# Tuning an antibody Fv against UPF0223 protein str0998

The target is UPF0223 protein str0998 from Streptococcus thermophilus. The binding site covers a helical surface and an adjoining loop near the N-terminus.

Target sequence: MTKGNYSYPLDPSWSTEEITTVLHFLSQVEKAYESKVDRDQLLEAYKAFKTVVPGKASEKQLDKAFQEASGFSTYQAVRAAKAKEKGFVTLGK

Starting antibody Fv: VH: EVQLVQSGAEVKKPGSSVKVSCKASGYISDFAYYHWVRQAPGQGLEWIGEISSEIGKTNYNQKFKDRATLTVDKSTSTAYMELSSLRSEDTAVYYCARIEFSIPSVGLLEIWGQGTLVTVSS VL: DIQMTQSPSSVSASVGDRVTITCKASQGIYGLTAWYQQKPGKSPKLLIYASGRLQSGVPSRFSDSGSGTDFTLTISSLQPEDFATYFCQQSYNNVYTFGGGTKVEIK

In silico complex, binder last:
Amino acid sequence: MTKGNYSYPLDPSWSTEEITTVLHFLSQVEKAYESKVDRDQLLEAYKAFKTVVPGKASEKQLDKAFQEASGFSTYQAVRAAKAKEKGFVTLGK
Amino acid sequence: EVQLVQSGAEVKKPGSSVKVSCKASGYISDFAYYHWVRQAPGQGLEWIGEISSEIGKTNYNQKFKDRATLTVDKSTSTAYMELSSLRSEDTAVYYCARIEFSIPSVGLLEIWGQGTLVTVSS
Amino acid sequence: DIQMTQSPSSVSASVGDRVTITCKASQGIYGLTAWYQQKPGKSPKLLIYASGRLQSGVPSRFSDSGSGTDFTLTISSLQPEDFATYFCQQSYNNVYTFGGGTKVEIK
Repeated sequence: MTKGNYSYPLDPSWSTEEITTVLHFLSQVEKAYESKVDRDQLLEAYKAFKTVVPGKASEKQLDKAFQEASGFSTYQAVRAAKAKEKGFVTLGK
Repeated sequence: EVQLVQSGAEVKKPGSSVKVSCKASGYISDFAYYHWVRQAPGQGLEWIGEISSEIGKTNYNQKFKDRATLTVDKSTSTAYMELSSLRSEDTAVYYCARIEFSIPSVGLLEIWGQGTLVTVSS
Repeated sequence: DIQMTQSPSSVSASVGDRVTITCKASQGIYGLTAWYQQKPGKSPKLLIYASGRLQSGVPSRFSDSGSGTDFTLTISSLQPEDFATYFCQQSYNNVYTFGGGTKVEIK
């Protein structure tokens, strides 16, 4: 996927802290596809993301919008991280 | 280029209020937030709160919730921080910072004002 | 409140040195860190936000690492313009909290 040529699915009603939390998680997902990401760092970011987007429906809508824009799946990245005890998640190839 | 210019230094008596302005100029994004941070002499940074420039939603550090008021005048691109019931320990440099989110390839752009010294003395 | 304990409070270093600054959070902050540089009489400048995202115009000699409660800023090769005070910051739970600062001084 091309770097940075897409819009992130941000909500203008979020605080700066909430936006940063969501961007941090999406950045870990991008790393999983574009290179590699530490499994614990991805899951840590996901936990924080869930405090901003706690509903399953809202998370699914965000994942769909992000995947349409970037080609990356937050669901697949989190699933891959949960399947490991340690190490790196690598999805892109 | 975005620039933030703050109002000048102030000397205040205990128990009074101060209102610091922060005017944004240059090319300005629609999706932005103002933060206020203070720094007492010889001390570190202390966050006061934030306000959305578009919708005016505020978020305060609990320490300041009862004394600080953040506002924005969209017509002049100016943010304000008012602190009431001043004490000598409120003597500090007060900074505003503007955070913009640009699209596509969203990055965080953070620009700071020059700071405003507020001195609270008898 | 989440406390950020920053160390050391100062370090003397020479141009070309590798400098490492640490922050310890009083609880897990989920990697939601930022690092700031401040020169005397100037406002703070953001270097790194959201753990690993360099602000535009920040040289690649600045990097961060960490997870859980322990975080570091590294300057791989100190330059003359890098003598300043550095602050860590966390943004978890809708509150910004800064560390006490680290002054990097010329030896």

All structures and binding effects here come from computation, not from experiment. Numbering runs sequentially along each chain and follows no antibody scheme.

In the starting model, the heavy chain grips the target's loop and the helix that begins around T16. The light chain reaches farther along that helix, to target H24, and across to E44, K47 and A48.

## 1. Light-chain Y30Q

After light-chain Y30Q, the binder is predicted to bind far more loosely. The tyrosine, in CDR-L1, lies against target E44, K47 and A48, while its backbone hydrogen-bonds to H24. With glutamine, no reliable binding pose emerges. Glutamine has the same backbone, so the probable loss is the broad ring, which suits alanine and the carbon stems of charged side chains. The starting design remains the running best.

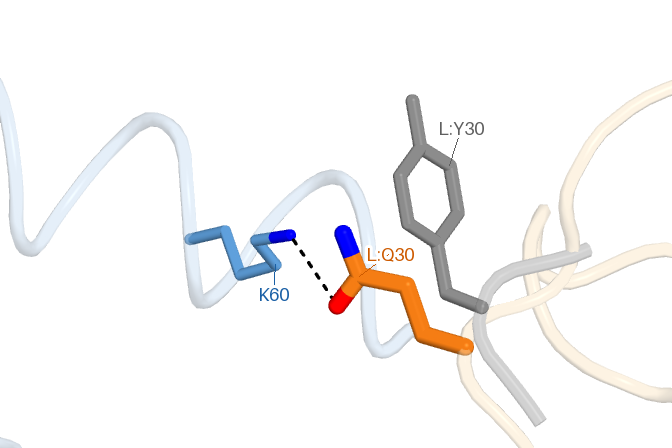
Light-chain Y30Q near target K60, with the old binder overlaid on the new pose, the old side chain gray, the new one orange and target residues blue. Throughout, dashed lines are the polar contacts of just the one model drawn; the text goes by what most predictions agree on, which may be fewer bonds.

## 2. Heavy-chain I55T and V106L

The predicted effect of heavy-chain I55T and V106L on binding, judged against the running best, is a large reduction. Beforehand, I55 in CDR-H2 only grazes target P12 and S13, and V106 in CDR-H3 has no lasting contact. The variant cannot be placed with confidence, and these sparse contacts do not explain why. The pair is dropped.

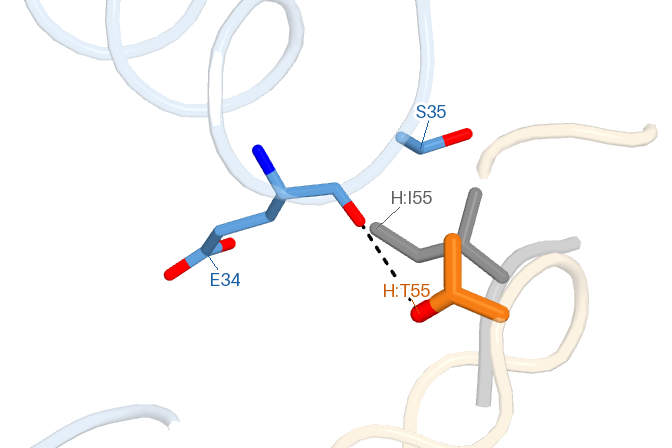
Heavy-chain I55T near target E34 and S35, with the old binder overlaid on the new pose.

## 3. Heavy-chain I55W and S105E

The heavy-chain I55W and S105E variant is predicted to bind the target much worse. Both original residues are peripheral: I55 skims target P12 and S13, and S105 in CDR-H3 skims target N5, Y6 and Y8. The new pose is uncertain. Added bulk or negative charge may suit the loop poorly, but the effects cannot be separated. Neither mutation is kept.

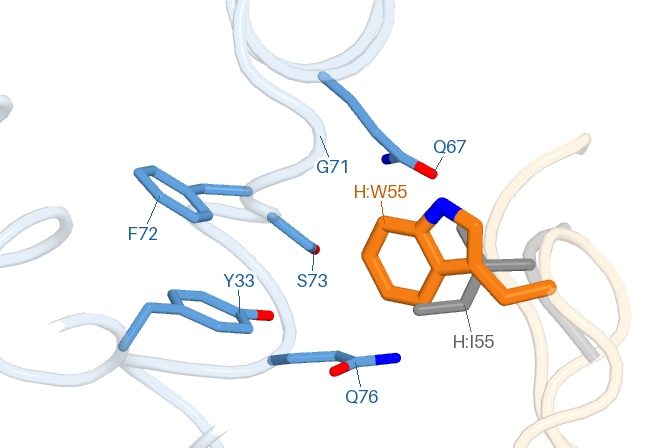
Heavy-chain I55W near target Y33, Q67, F72 and Q76, with the old binder overlaid on the new pose.

## 4. Heavy-chain F31Y and Y33N

After heavy-chain F31Y and Y33N, binding is expected to be far weaker. In CDR-H1, F31 nestles against target L10, P12 and I19. Its neighbour Y33 rests on target S15 and I19 and hydrogen-bonds to the backbone of P12 and W14. The variant has no dependable pose. Adding a hydroxyl to one ring and replacing the other with a small amide plausibly spoils the nonpolar cover around I19. Both are discarded.

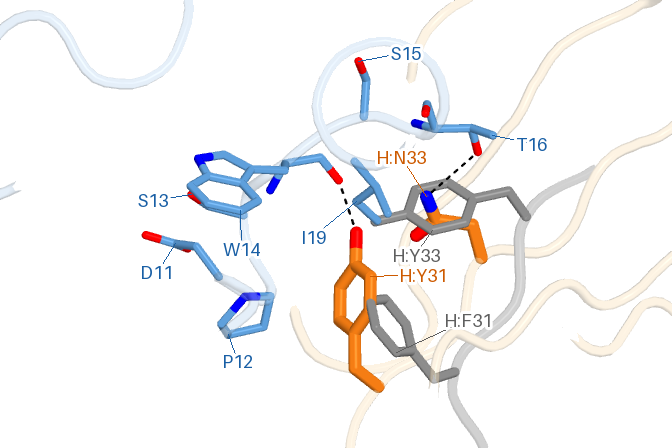
Heavy-chain F31Y and Y33N beside target D11 through T16 and I19.

## 5. Heavy-chain I99H and S105Q

The computed effect of heavy-chain I99H and S105Q is a reduction in binding. In CDR-H3, I99 presses against target T16, while S105 only brushes the target's loop. No convincing pose forms afterward. Polar histidine may match threonine's methyl group less well than isoleucine does, though either mutation could be responsible. The running best is unchanged.

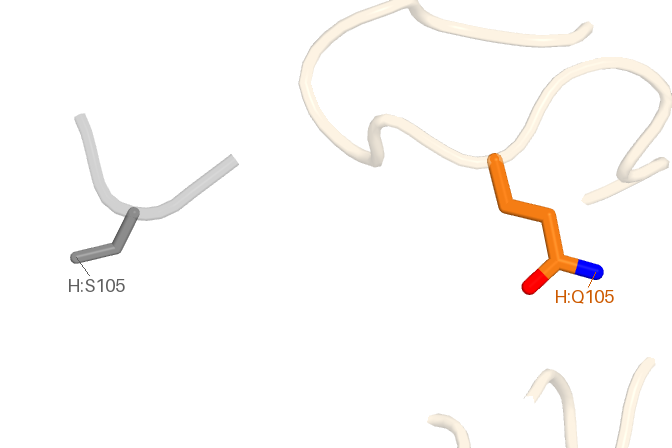
Heavy-chain S105Q, with the old binder overlaid on the new pose and no target residue near enough to draw.

## 6. Heavy-chain E50S and N59L

The heavy-chain E50S and N59L variant is expected to bind much worse. In CDR-H2, E50 touches target S15 and hydrogen-bonds to both the backbone and side chain of T16, while N59 hardly meets target S15 and E17. Serine removes a negative charge near target E17, but is probably too short to keep those bonds. The pose is unresolved and leucine's share is unknown. The starting design stays.

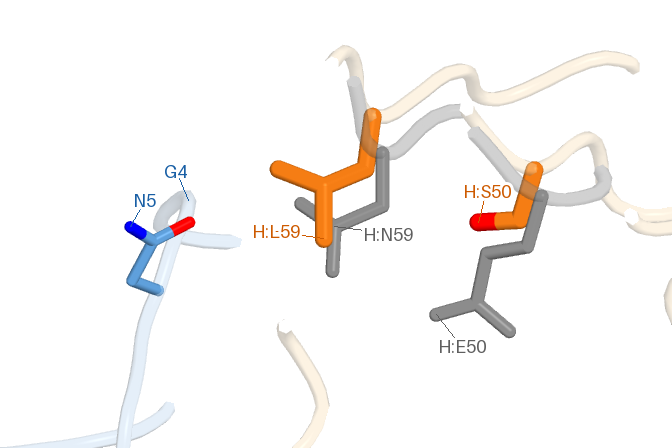
Heavy-chain E50S and N59L near target G4 and N5, with the old binder overlaid on the new pose.

## 7. Heavy-chain I103L and V106L

After heavy-chain I103L and V106L, the binder is predicted to bind tighter. These CDR-H3 positions previously offer little beyond a glancing contact between I103 and target S7. Now L103 lies against target Y8, L10 and L23, and L106 against target L26, S27, E30 and F66. Leucine branches farther from the backbone, which may help it reach these largely nonpolar patches.

Elsewhere, heavy-chain I55 settles onto target P12, while heavy-chain Y33 loses its bond to that residue. V106L also appears in trial 2, so its partner mutation evidently matters. Both leucines enter the running best.

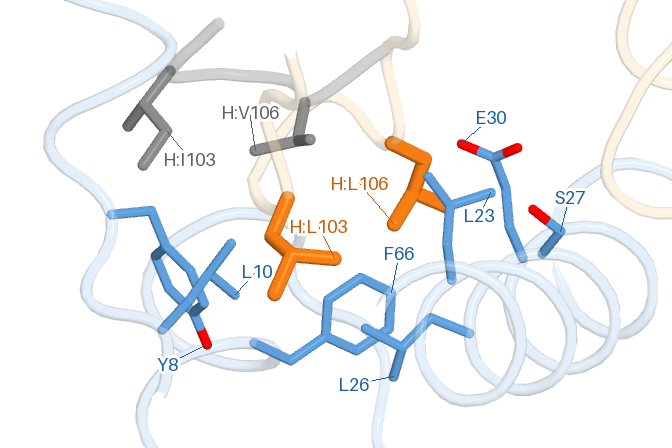
Heavy-chain I103L and V106L among target Y8, L10, L23, L26, S27, E30 and F66, with the old binder overlaid on the new pose.

## 8. Light-chain G31F and N93G

Judged against the running best, the predicted effect of light-chain G31F and N93G is an improvement. In CDR-L1, glycine scarcely reaches target H24 and E44, whereas phenylalanine rests on both and on T21. In CDR-L3, N93G gives up a faint contact with target E17. A ring filling vacant space is the likelier explanation, though this trial does not isolate it. Both mutations carry forward.

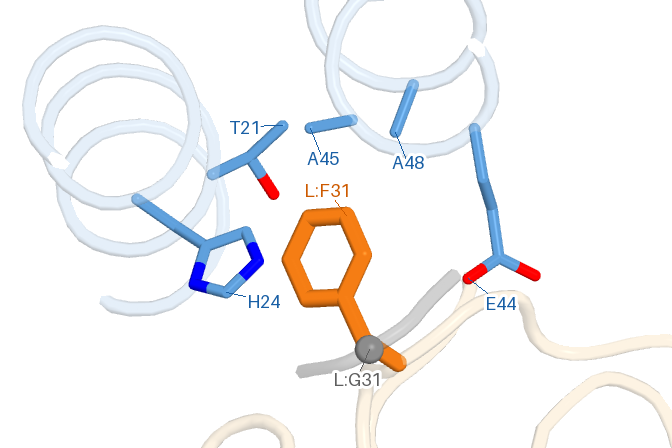
Light-chain G31F beside target T21, H24, E44, A45 and A48.

## 9. Heavy-chain E100D

The heavy-chain E100D variant is predicted to bind the target worse. Neither acid holds a steady target contact, yet the pose moves. Despite some new hydrogen bonds, heavy-chain I55, F101 and L106 lose contact with target P12, T16 and L26, respectively. The longer glutamate may help shape CDR-H3 indirectly, and it stays.

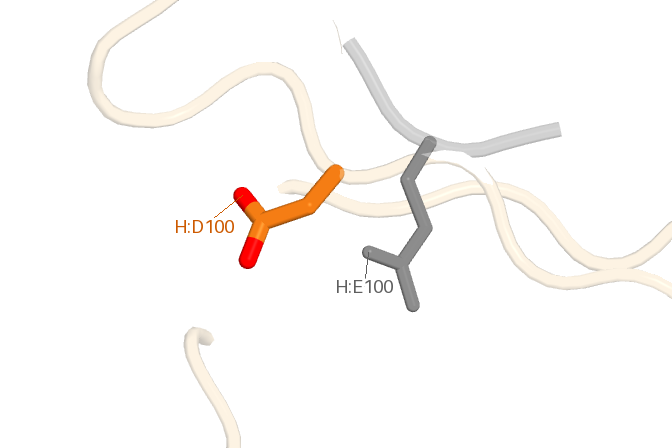
Heavy-chain E100D, with no target residue near enough to draw.

## 10. Heavy-chain L106V and light-chain F31G

After heavy-chain L106V and light-chain F31G, the binder is expected to bind more loosely. Valine meets target Y8 instead of L26, S27 and E30. Glycine makes a backbone hydrogen bond to target E44 but gives up the ring's packing on T21, H24 and E44. New backbone bonds from heavy-chain L103 apparently cannot offset the combined loss of packing. Neither reversion is adopted.

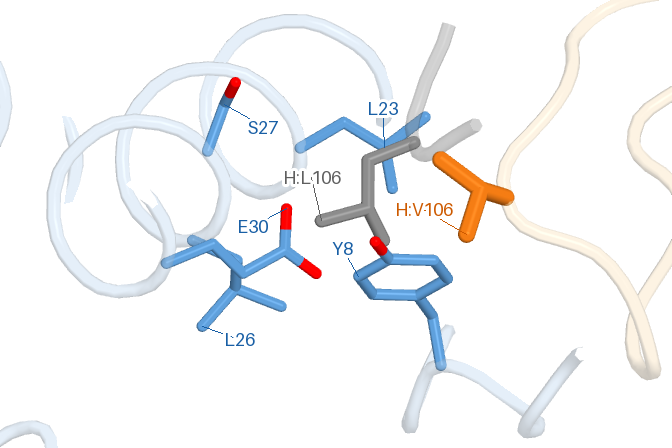
Heavy-chain L106V with target Y8, L23, L26, S27 and E30.

## 11. Light-chain Y92K

The modelled effect of light-chain Y92K on binding is a slight improvement. Neither side chain at this CDR-L3 position consistently touches the target. Heavy-chain L103 gains contact with target Y6, but the local contacts offer no explanation. The lysine joins the running best.

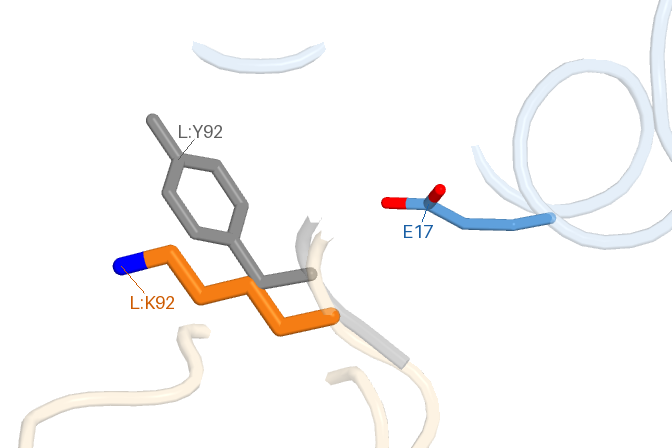
Light-chain Y92K near target E17.

## 12. Heavy-chain Y33F and P104S

The heavy-chain Y33F and P104S variant is predicted to bind slightly better. Phenylalanine gives up the hydrogen bond and packing with target W14, keeps S15 and I19, and adds T16. This suggests that the ring matters more than its hydroxyl. In CDR-H3, serine stays at the fringe near target Y6, as proline does, and might relax the loop. Neither mutation can claim the gain alone, and both are kept.

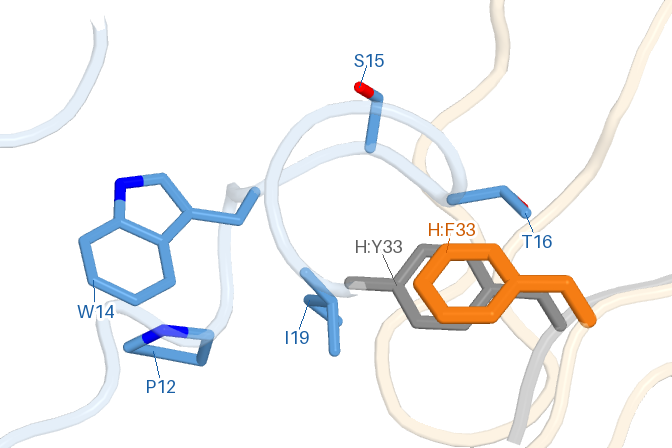
Heavy-chain Y33F beside target P12, W14, S15, T16 and I19.

## 13. Heavy-chain F31L

After heavy-chain F31L, the binder is predicted to bind about as before. Phenylalanine covers target L10 and I19, whereas leucine meets Y6 through packing and a backbone hydrogen bond. Heavy-chain D30 also gains a salt bridge to target K3. The exchanges appear to balance, and the running best retains phenylalanine.

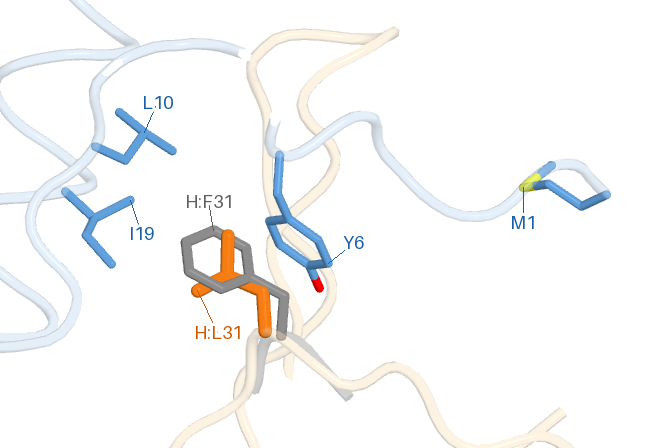
Heavy-chain F31L with target M1, Y6, L10 and I19.

## 14. Light-chain F31G

The predicted effect of light-chain F31G alone is a large reduction in binding. In the running best, the ring spans target T21, H24, A45 and A48, while glycine merely grazes T20 and H24. The binder shifts, and heavy-chain E50 loses its bond to the target T16 backbone. This single mutation supports the idea that the ring anchors the pose. Phenylalanine stays.

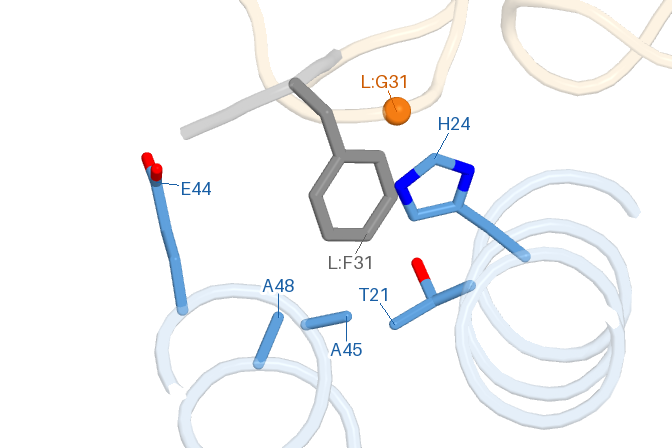
Light-chain F31G beside target T21, H24, E44, A45 and A48.

## 15. Heavy-chain F101Y

The heavy-chain F101Y variant is expected to bind much worse. This CDR-H3 phenylalanine sits against target T16, I19, T20 and L23. Tyrosine keeps I19 and L23 but trades the other packing for hydrogen bonds to T20 and the T16 backbone. Stripping water from the hydroxyl and fitting it into a snug site may cost more than those bonds return. The mutation is dropped.

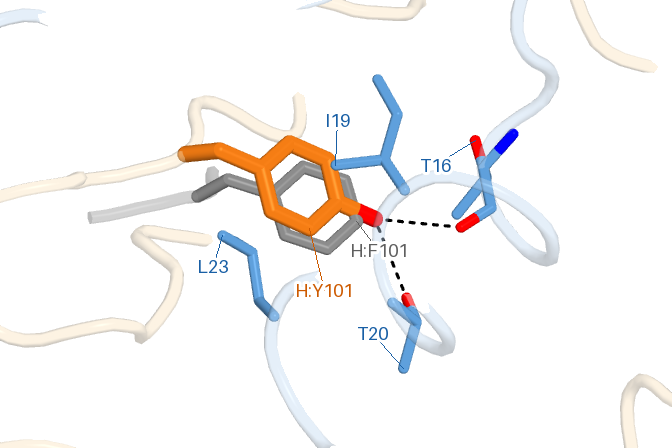
Heavy-chain F101Y among target T16, I19, T20 and L23.

## The final design and what the target wants

The overall best comes from trial 12 and is predicted to bind far better than the start. It carries heavy-chain Y33F, I103L, P104S and V106L, plus light-chain G31F, Y92K and N93G.

Final sequence: VH: EVQLVQSGAEVKKPGSSVKVSCKASGYISDFAFYHWVRQAPGQGLEWIGEISSEIGKTNYNQKFKDRATLTVDKSTSTAYMELSSLRSEDTAVYYCARIEFSLSSLGLLEIWGQGTLVTVSS VL: DIQMTQSPSSVSASVGDRVTITCKASQGIYFLTAWYQQKPGKSPKLLIYASGRLQSGVPSRFSDSGSGTDFTLTISSLQPEDFATYFCQQSKGNVYTFGGGTKVEIK

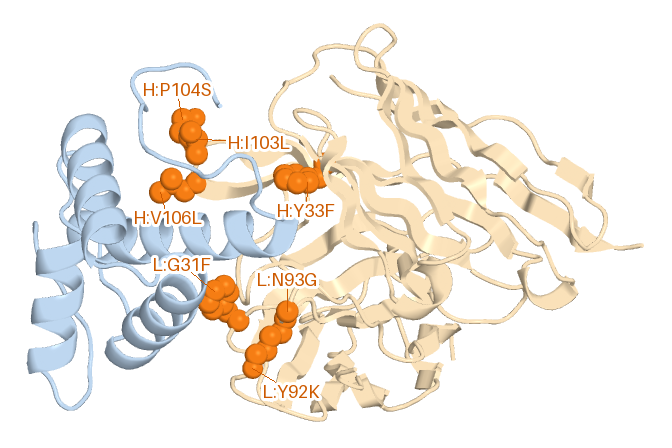
The final complex, with the target pale blue, the binder pale orange and side chains that differ from the start as orange spheres.

The predictions favor broad nonpolar coverage. On the heavy chain, that means phenylalanines at 33 and 101 around target I19, leucine at 103 against target Y6, Y8 and L10, and leucine at 106 reaching target L26 and F66. Heavy-chain position 31 accepts phenylalanine or leucine. On the light chain, aromatic Y30 and F31 together cover target T21, H24 and the surface from E44 to A48.

They also favor keeping the polar anchor at target T16, where heavy-chain H35 and E50 form hydrogen bonds and I99 packs alongside. They argue against removing the light-chain rings at 30 and 31, shortening heavy-chain E100, or adding a hydroxyl to heavy-chain F101, even when new hydrogen bonds result.